Client: Let's begin with the target and the starting design. What are we looking at?

Consultant: The target is 5-carboxymethyl-2-hydroxymuconate isomerase, a bacterial enzyme, and the binder is a nanobody. Every structure and every outcome we discuss is computed; none has been measured, so real binding remains unknown.

The target sequence: MPHFIIDCSQDILQQRSPDELMDTVYKAADETGLFAPNDIKVRLQPYQYYRLGTDKRSFLHVFGYIMEGRSKEQKANLSRQICIRLSELLADISFLSVNISDFETATYSNKALIHPENTDKDRHFGL

The starting nanobody: QVQLVESGGGLVQPGRSLRLSCAASGYPIGNLLQAWYRQAPGKQRELVASIRFGDGIEYADSVKGRFTISRDNGKNTVYLQMNSLKPEDTAVYYCNVGRDRYWGQGTQVTVSS

Folding the sequences together gives this model.
Amino acid sequence: MPHFIIDCSQDILQQRSPDELMDTVYKAADETGLFAPNDIKVRLQPYQYYRLGTDKRSFLHVFGYIMEGRSKEQKANLSRQICIRLSELLADISFLSVNISDFETATYSNKALIHPENTDKDRHFGL
Amino acid sequence: QVQLVESGGGLVQPGRSLRLSCAASGYPIGNLLQAWYRQAPGKQRELVASIRFGDGIEYADSVKGRFTISRDNGKNTVYLQMNSLKPEDTAVYYCNVGRDRYWGQGTQVTVSS
């Protein structure tokens, strides 16, 4: 259920493809070991219209949303690893940033949680 | 770049113990998933044990209770303590960091009488 949303200036896509950027974020998150690989979700939205201070031209920001329960240090490590891998890819970018925010368990829902056979507590079904 | 060097392998009798070490250089590995894999001749590489930053440790069922993964971040080193060794534990053991990102060259463990 972790979600990573890449917002960037459209000019970034002249340097790196959407697939390469999304794959870099995916791999950086996976390499931490914090998530099951099949749960990691990444998407990208380029912006045609934006303003960056007085004279900067490019940005990329990753919003990371993960379920609560990980430590501040784990979240800081996650954001840093994503930022490192993206900086290797985008050496000339003006602004590159990543944040990690929590989903609250009590207010989060998904398709699996609304079915009678939710398996979080029933992992031993046929296993 | 991270380089991983395994040590501690060898020939031992069944029921004995070995301790594998994996020394990393070039980058602090404590921020990444750290694991031991093994590959016996003619078989696929399999996960033996893994340890994540700040949380869970996982073991293959075949080694649970006999093997212990640990780490010393100050030495940039991950360990595998292997107790009660069996002939079926015979394999090349590989240190792995960051899932498929960094691999050691492997160390041979042979368990036979």

Residues are numbered sequentially along each chain, not by an antibody scheme. The nanobody sits on two neighbouring parts of the target: a stretch from D30 to P37, which includes the loop G33 to A36, and helical residues between E73 and E88.

In binder CDR1, Y27 hydrogen-bonds to target Q81, N31 packs on target N77 and bonds to it through its backbone, L32 packs on target E31, and L33 pairs backbone to backbone with E31 while packing on target G33. In CDR2, F53 packs on target E73 and Q74, with a backbone hydrogen bond to Q74. In CDR3, R99 forms a salt bridge with target D30 and hydrogen-bonds to the backbone of target D30 and F35, and R101 forms a salt bridge with target E31 while lying near the like-charged target R85.

Client: The first round is N31→L/L33→V/G98→A, two substitutions in CDR1 and one in CDR3. How does it compare with the start?

Consultant: It is predicted to bind better, so all three substitutions are carried forward. L31 keeps the backbone hydrogen bond to target N77 and now packs on target E73 and Q74 as well. V33 keeps its backbone pairing with target E31 and packs on that residue instead of G33. A98 packs on E31, which G98 scarcely reached. The whole pose shifts, and Y27 gains contact with target N77 while F53 gains target L34 and gives up E73. The added nonpolar side chains probably help, but the three changes can't be ranked against one another.

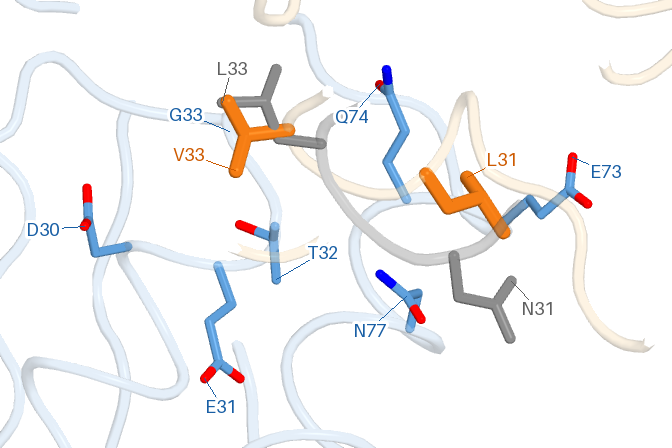
Close-up of N31→L/L33→V, with old side chains in gray, new ones in orange and target residues D30, E31, T32, G33, E73, Q74 and N77 in blue. Throughout, dashed lines are the polar contacts of just the one model drawn; the description keeps to bonds found in a majority of the models.

Client: Next, Y27→F/R99→L/D100→N on the best design so far. What happens when CDR1 loses a hydroxyl and CDR3 loses two charges?

Consultant: This one is predicted to bind far worse, and the best design so far stays as it was. Before the change, binder Y27 hydrogen-bonds to target N77 and Q81, and R99 packs on target D30 and E31 with a salt bridge to D30. D100 lies near target E31, a clash of like charges that asparagine would ease. Even so, the model finds no dependable placement for the variant. A likely contributor is L99, which has no charge to offer D30, though the round doesn't isolate it.

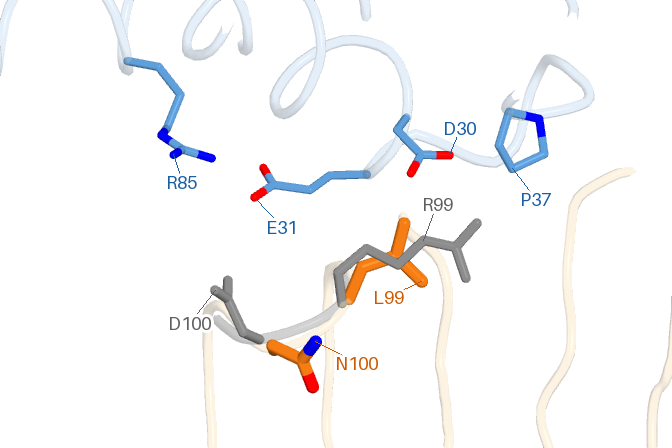
Close-up of R99→L/D100→N beside target residues D30, E31, P37 and R85.

Client: The following round stays in CDR3 with A98→V/R101→H. Does a bulkier residue beside a histidine suit the site?

Consultant: The prediction is far worse binding, so neither substitution is kept. In the best design so far, A98 packs on target E31, while R101 forms a salt bridge with target E88 and packs on target R85 despite the like charge. With V98 and H101 in place, no trustworthy arrangement emerges. Histidine is a weaker base than arginine, so a poorer partner for E88 is one plausible reason, but V98 may matter just as much.

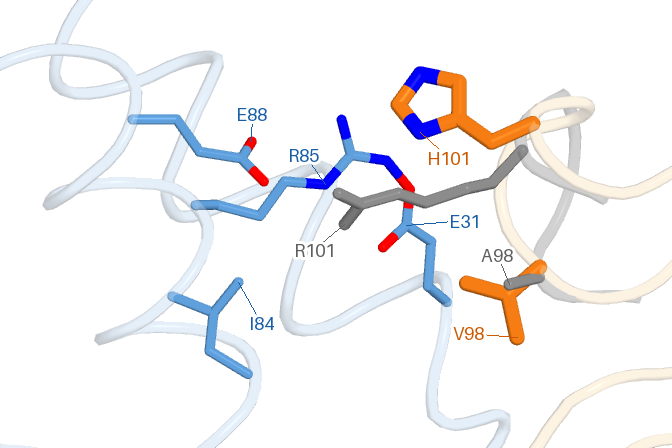
Close-up of A98→V/R101→H, laid onto the earlier design's pose, with target residues E31, I84, R85 and E88.

Client: Now one substitution in each loop: Y27→E/F53→L/R99→S. How does that fare?

Consultant: Far worse, according to the predicted binding, and nothing is carried forward. Y27 is the CDR1 residue bonded to target N77 and Q81. F53, in CDR2, pairs backbone to backbone with target G33 and packs on target L34 and Q74. R99 holds target D30 through its salt bridge. The variant has no reliable modelled interface to compare. Serine is small and uncharged, so the lost attraction to D30 probably contributes, alongside whatever the other two changes cost.

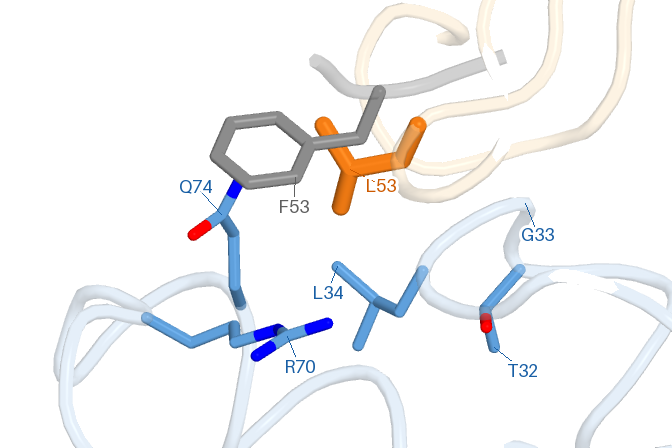
Close-up of F53→L, laid onto the earlier design's pose, with target residues T32, G33, L34, R70 and Q74.

Client: Then L32→A/V33→L/A98→V, which only exchanges nonpolar residues. Is the site tolerant of that?

Consultant: Not in this combination: it is predicted to bind far worse, and the best design so far is unchanged. L32 packs on target Q81, and V33 and A98 both pack on target E31, with V33 also pairing through its backbone. Once the three are exchanged, the predicted pose is too uncertain to read. A32 offers less surface to Q81, which may be part of the cause, but the contacts don't separate it from L33 or V98.

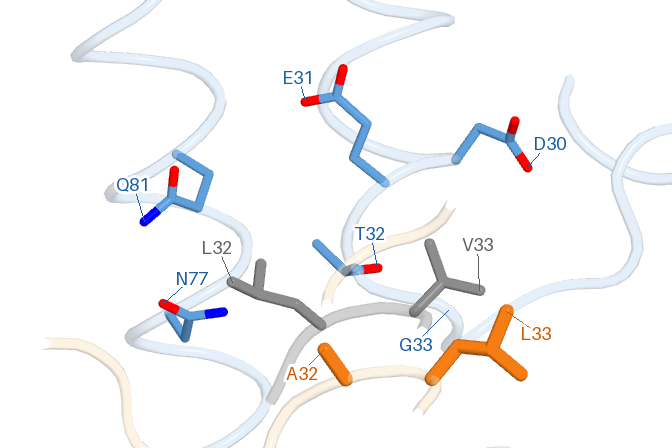
Close-up of L32→A/V33→L, with target residues D30, E31, T32, G33, N77 and Q81.

Client: The next round is V33→D/R52→Y/R99→Y. What do an acid in CDR1 and two tyrosines elsewhere do?

Consultant: They give a design predicted to bind far worse, so it is set aside. V33 sits against target E31. R52, in CDR2, packs on target G33, F35 and A36, and R99 pairs with target D30. The model can't settle on a position for the altered nanobody. An aspartate at 33 would bring negative charge towards E31, which is a plausible source of trouble, but both arginines are lost at the same time.

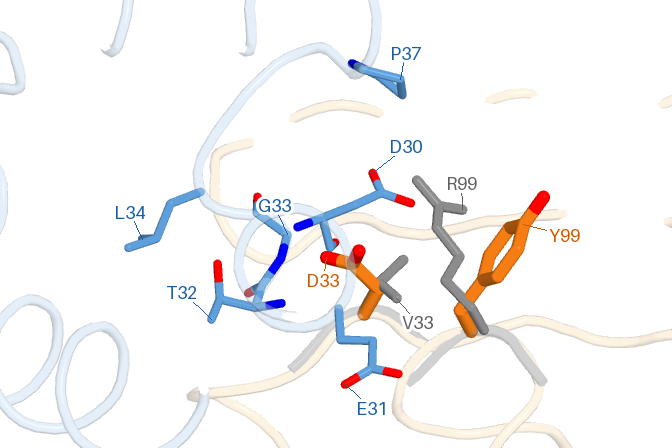
Close-up of V33→D/R99→Y, laid onto the earlier design's pose, with target residues D30, E31, T32, G33, L34 and P37.

Client: What about F53→N/A98→Y, which removes an aromatic ring from CDR2 and adds one to CDR3?

Consultant: Predicted binding is far worse, and both positions return to what they were. F53 packs on target L34 and Q74 and pairs with the backbone of target G33, while A98 packs on target E31. No clear pose survives the exchange. Asparagine is polar and smaller than phenylalanine, so it probably suits L34 less well, but the much larger Y98 could be equally to blame.

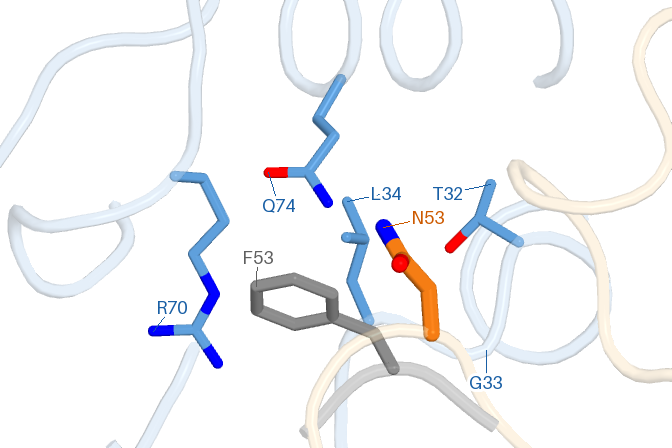
Close-up of F53→N, laid onto the earlier design's pose, with target residues T32, G33, L34, R70 and Q74.

Client: Now a single substitution, G56→V in CDR2. Does position 56 even meet the target?

Consultant: It has no steady contact with the target, either as glycine or as valine, yet the variant is predicted to bind better and becomes the best design so far. The one gain listed is nearby: binder R52 now hydrogen-bonds to the backbone of target G33. Valine restricts a backbone more than glycine does, so an indirect effect on the loop is possible, but the contacts don't prove it.

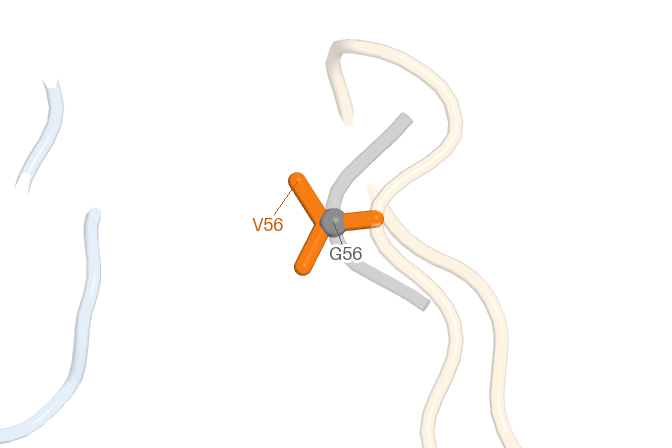
Close-up of G56→V, where no target residue is near enough to be drawn.

Client: With V56 in place, the next round is V33→Y/A98→F/R101→M. Can larger side chains fill this area?

Consultant: The computed answer is no for this set: it is predicted to bind far worse, and V56 is kept without these additions. V33 pairs with the backbone of target E31, A98 packs on the same residue, and R101 forms a salt bridge with target E88 close to R85. The variant yields no interface worth interpreting. Methionine can't replace the arginine's charge, which may be one cost, though two aromatic rings arrive in the same round.

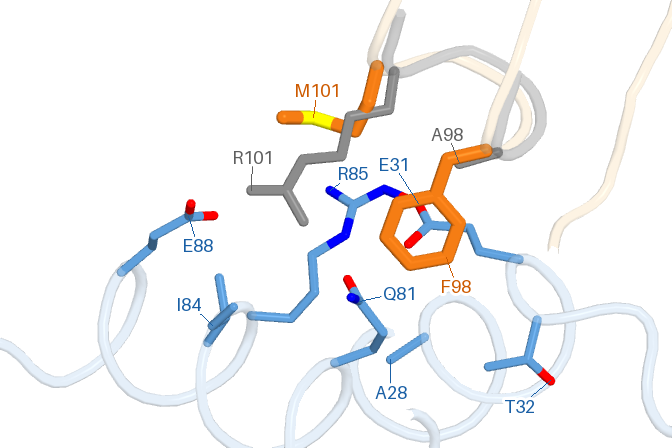
Close-up of A98→F/R101→M, laid onto the earlier design's pose, with target residues A28, E31, T32, Q81, I84, R85 and E88.

Client: Back to CDR1 with L32→F/V33→I. Where does this pair lead?

Consultant: To a design predicted to bind far better, and both substitutions are carried forward. L32 packed only on target Q81, whereas F32 packs on Q81 and E31. I33 keeps the backbone pairing with target E31 and packs on that residue too. There are losses: R52 gives up its hydrogen bond to the backbone of target G33, and R101 no longer packs on target R85. The larger nonpolar surface in CDR1 probably outweighs them, but the two changes share the credit.

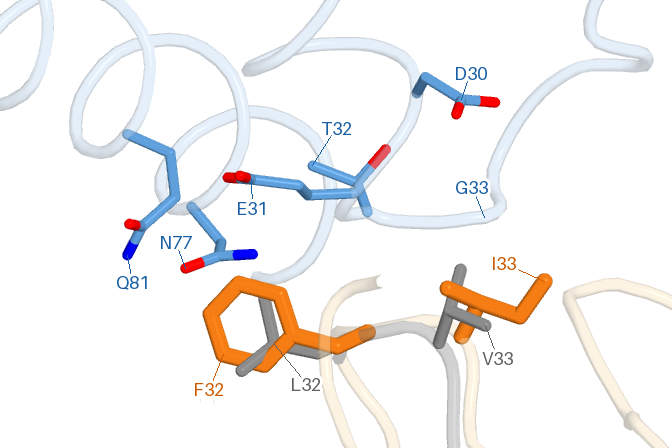
Close-up of L32→F/V33→I, with target residues D30, E31, T32, G33, N77 and Q81.

Client: Next comes L31→S/F32→D/R101→I. How does the design respond to polar residues in CDR1 and a nonpolar one in CDR3?

Consultant: It is predicted to bind far worse, so the best design so far keeps L31, F32 and R101. L31 packs on target E73, Q74 and N77, F32 packs on target E31 and Q81, and R101 now forms a salt bridge with E31 and a hydrogen bond to Q81. After the changes, the model offers no firm pose. D32 would place an acid near E31, and that repulsion may contribute, but each of the three positions had contacts to lose.

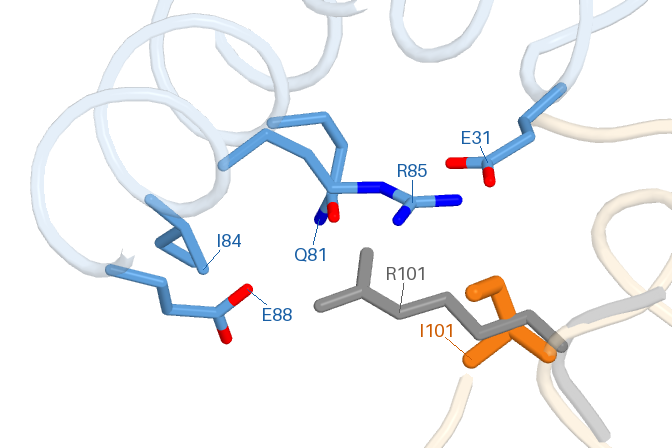
Close-up of R101→I, laid onto the earlier design's pose, with target residues E31, Q81, I84, R85 and E88.

Client: A single substitution again: I33→G. How much rests on that side chain?

Consultant: A great deal, it seems, because this change alone is predicted to bind far worse. I33 is therefore retained. It pairs backbone to backbone with target E31 and packs against it. Glycine could in principle make the same backbone pairing, but it has no side chain to pack, and the predicted interface loses its definition. That points to the nonpolar side chain as important in its own right.

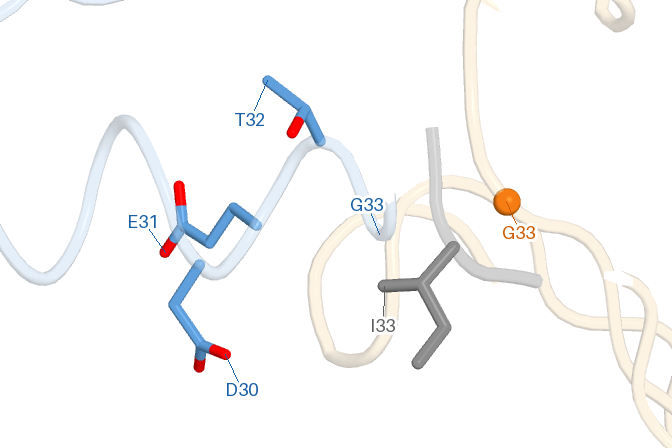
Close-up of I33→G, with target residues D30, E31, T32 and G33.

Client: Then Y27→R/P28→I/D100→N. Is an arginine useful at the edge of CDR1?

Consultant: It does find a partner, but the round as a whole is predicted to bind worse and isn't carried forward. R27 forms a salt bridge with target E73 in place of Y27's packing and hydrogen bond at target N77. I28 has no steady contact, and N100 removes the like charge near target E31. Elsewhere, I33 stops packing on E31 and R99 stops packing on target D30. The new salt bridge probably doesn't repay those losses.

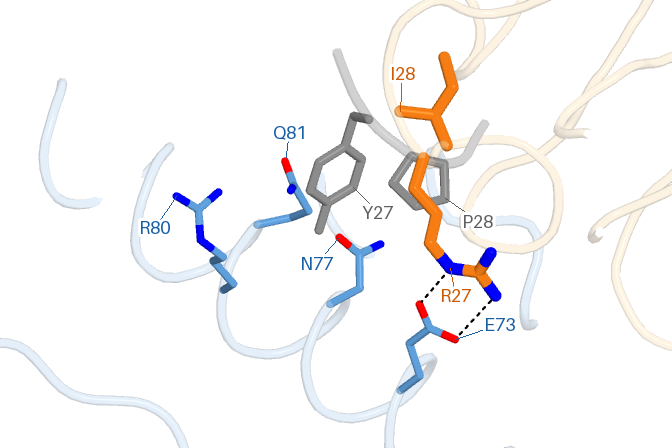
Close-up of Y27→R/P28→I, with target residues E73, N77, R80 and Q81.

Client: Now I33→D/F53→H/R99→S, one substitution per loop. What is the outcome?

Consultant: Predicted binding is far worse, and all three original residues stay. I33 packs on target E31, F53 packs on target L34, R70 and Q74, and R99 forms its salt bridge with target D30. None of this can be traced in the variant, whose placement is unresolved. D33 would set a negative charge against E31, a likely penalty, though the round can't separate it from the other two losses.

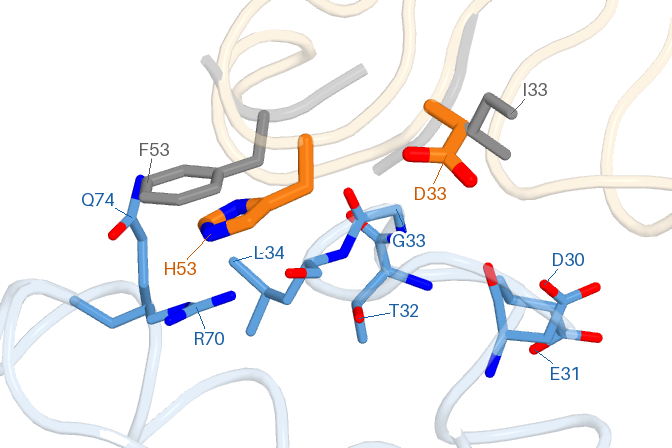
Close-up of I33→D/F53→H, laid onto the earlier design's pose, with target residues D30, E31, T32, G33, L34, R70 and Q74.

Client: What about two tyrosines, F32→Y/R99→Y? They can still pack and hydrogen-bond.

Consultant: They do both, yet the pair is predicted to bind far worse, and the best design so far stands. Y32 hydrogen-bonds to target Q81 and packs on it, but loses F32's packing on target E31. Y99 still packs on target D30 and E31, with a hydrogen bond to D30 where R99 had a salt bridge. R52 even gains contacts with target F35 and P37. Losing the positive charge opposite D30 is the likeliest cost, although F32→Y isn't tested apart from it.

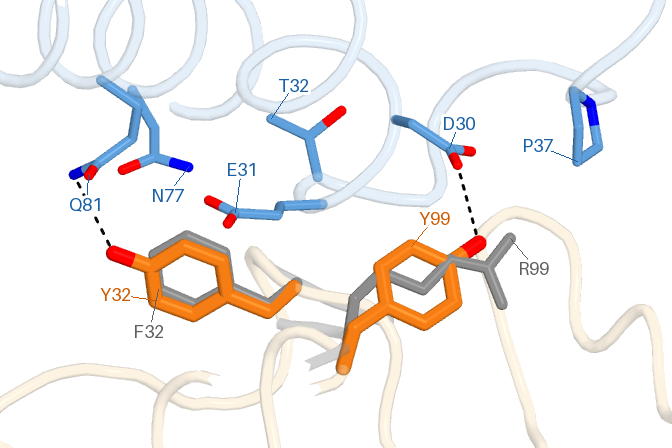
Close-up of F32→Y/R99→Y, with target residues D30, E31, T32, P37, N77 and Q81.

Client: The next round is I33→M/A98→F, nonpolar for nonpolar at both positions. Is that enough?

Consultant: No, it is predicted to bind far worse, and I33 and A98 remain. Both pack on target E31, and I33 also pairs with its backbone. The variant has no well-defined pose, so the contacts can't say which change does the damage. Phenylalanine is far larger than alanine, and crowding at 98 is one possibility.

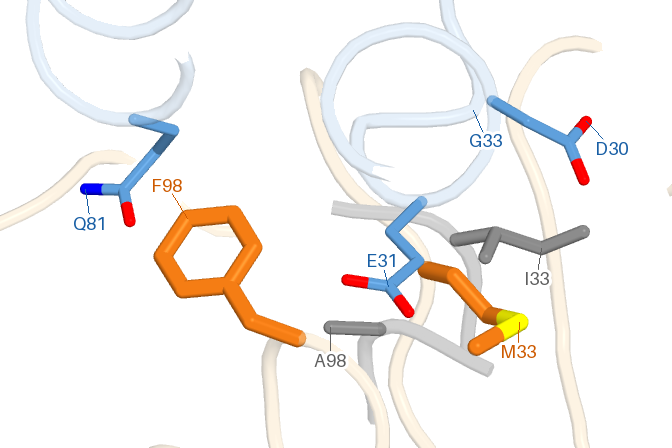
Close-up of I33→M/A98→F, with target residues D30, E31, G33 and Q81.

Client: R99→K comes next, alone. It keeps the positive charge, so does it keep the binding?

Consultant: Not fully: it is predicted to bind worse, and R99 stays. K99 still packs on target D30 and E31 and still forms the salt bridge with D30. R52 gains a hydrogen bond to the backbone of target F35, and R101 packs on target R85. The listed contacts therefore don't explain the decline. They show only that a matching charge isn't sufficient here.

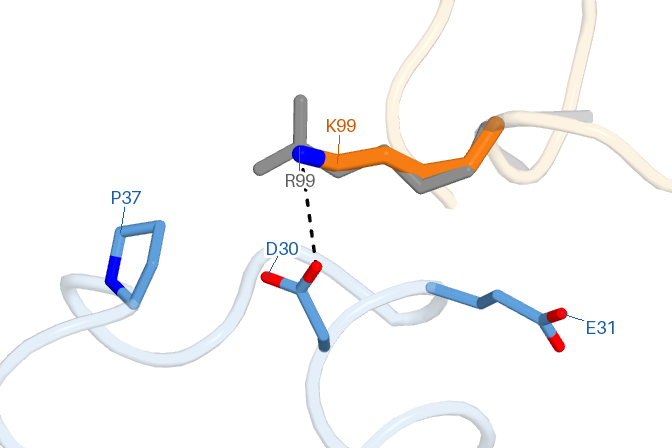
Close-up of R99→K, with target residues D30, E31 and P37.

Client: And I33→L/R52→M/R99→K, which combines that lysine with two other changes?

Consultant: This is predicted to bind far worse, and none of it is adopted. L33 pairs with the backbones of target E31 and T32 but packs on target G33 instead of E31. M52 packs on target G33 and F35, where R52 packed on G33 and A36. K99 keeps its salt bridge with target D30, and F53 and R101 each gain a contact. So much contact survives that the list doesn't account for the size of the drop. Lysine alone is already unfavourable, and the rest can't be divided between L33 and M52.

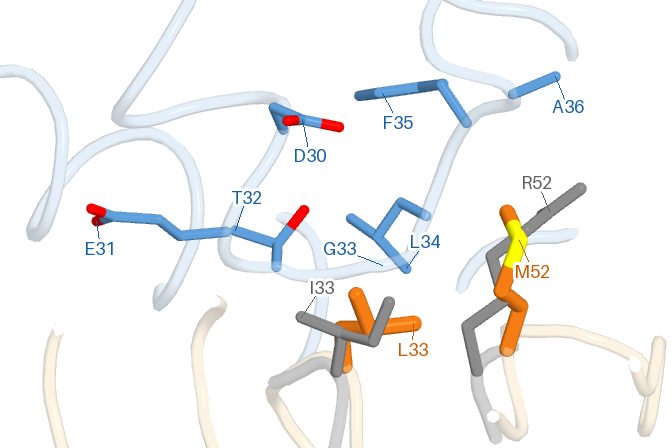
Close-up of I33→L/R52→M, with target residues D30, E31, T32, G33, L34, F35 and A36.

Client: That completes the rounds. Which design stands at the end?

Consultant: The one reached with L32→F/V33→I. Relative to the start it carries N31→L/L32→F/L33→I/G56→V/G98→A, and it is predicted to bind far better than the starting nanobody.

The final nanobody: QVQLVESGGGLVQPGRSLRLSCAASGYPIGLFIQAWYRQAPGKQRELVASIRFGDVIEYADSVKGRFTISRDNGKNTVYLQMNSLKPEDTAVYYCNVARDRYWGQGTQVTVSS

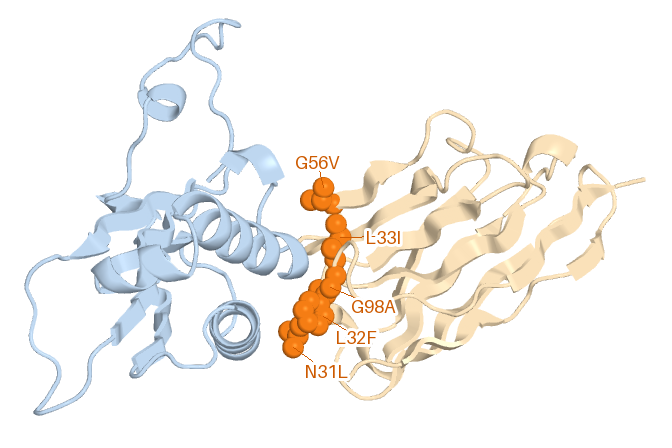
The whole final complex, with the target pale blue, the binder pale orange and the side chains that differ from the start shown as orange spheres.

Client: What, then, does this target want from a binder?

Consultant: The predictions favor a nonpolar CDR1 centre flanked by well-placed positive charge. At binder 33, which meets target E31, valine and then isoleucine appear in the improved designs. Glycine alone is heavily penalized, and aspartate, tyrosine, methionine and leucine all sit in losing combinations. At 32, phenylalanine spans target E31 and Q81, and at 31, leucine covers target E73, Q74 and N77. Polar replacements at these two positions fare badly, though always in company.

In CDR3, arginine at 99 is the clearest charge requirement. It faces target D30, and even lysine alone is predicted to be worse. Arginine at 101 also looks worth keeping for its acidic partners, and alanine at 98 looks safer than valine or an aromatic residue, but those two lessons come only from combined changes. Easing the like charge at D100 with asparagine appears only in losing rounds, so it is unproven.

In CDR2, keep phenylalanine at 53 against target L34, R70 and Q74, and treat arginine at 52 as probably useful. Valine at 56 is favored without touching the target. Tyrosine at 27 is the cautious choice beside target N77. Above all, avoid acids near E31, avoid giving up the positive charge opposite D30, and don't assume that a new salt bridge or a full set of contacts means better predicted binding.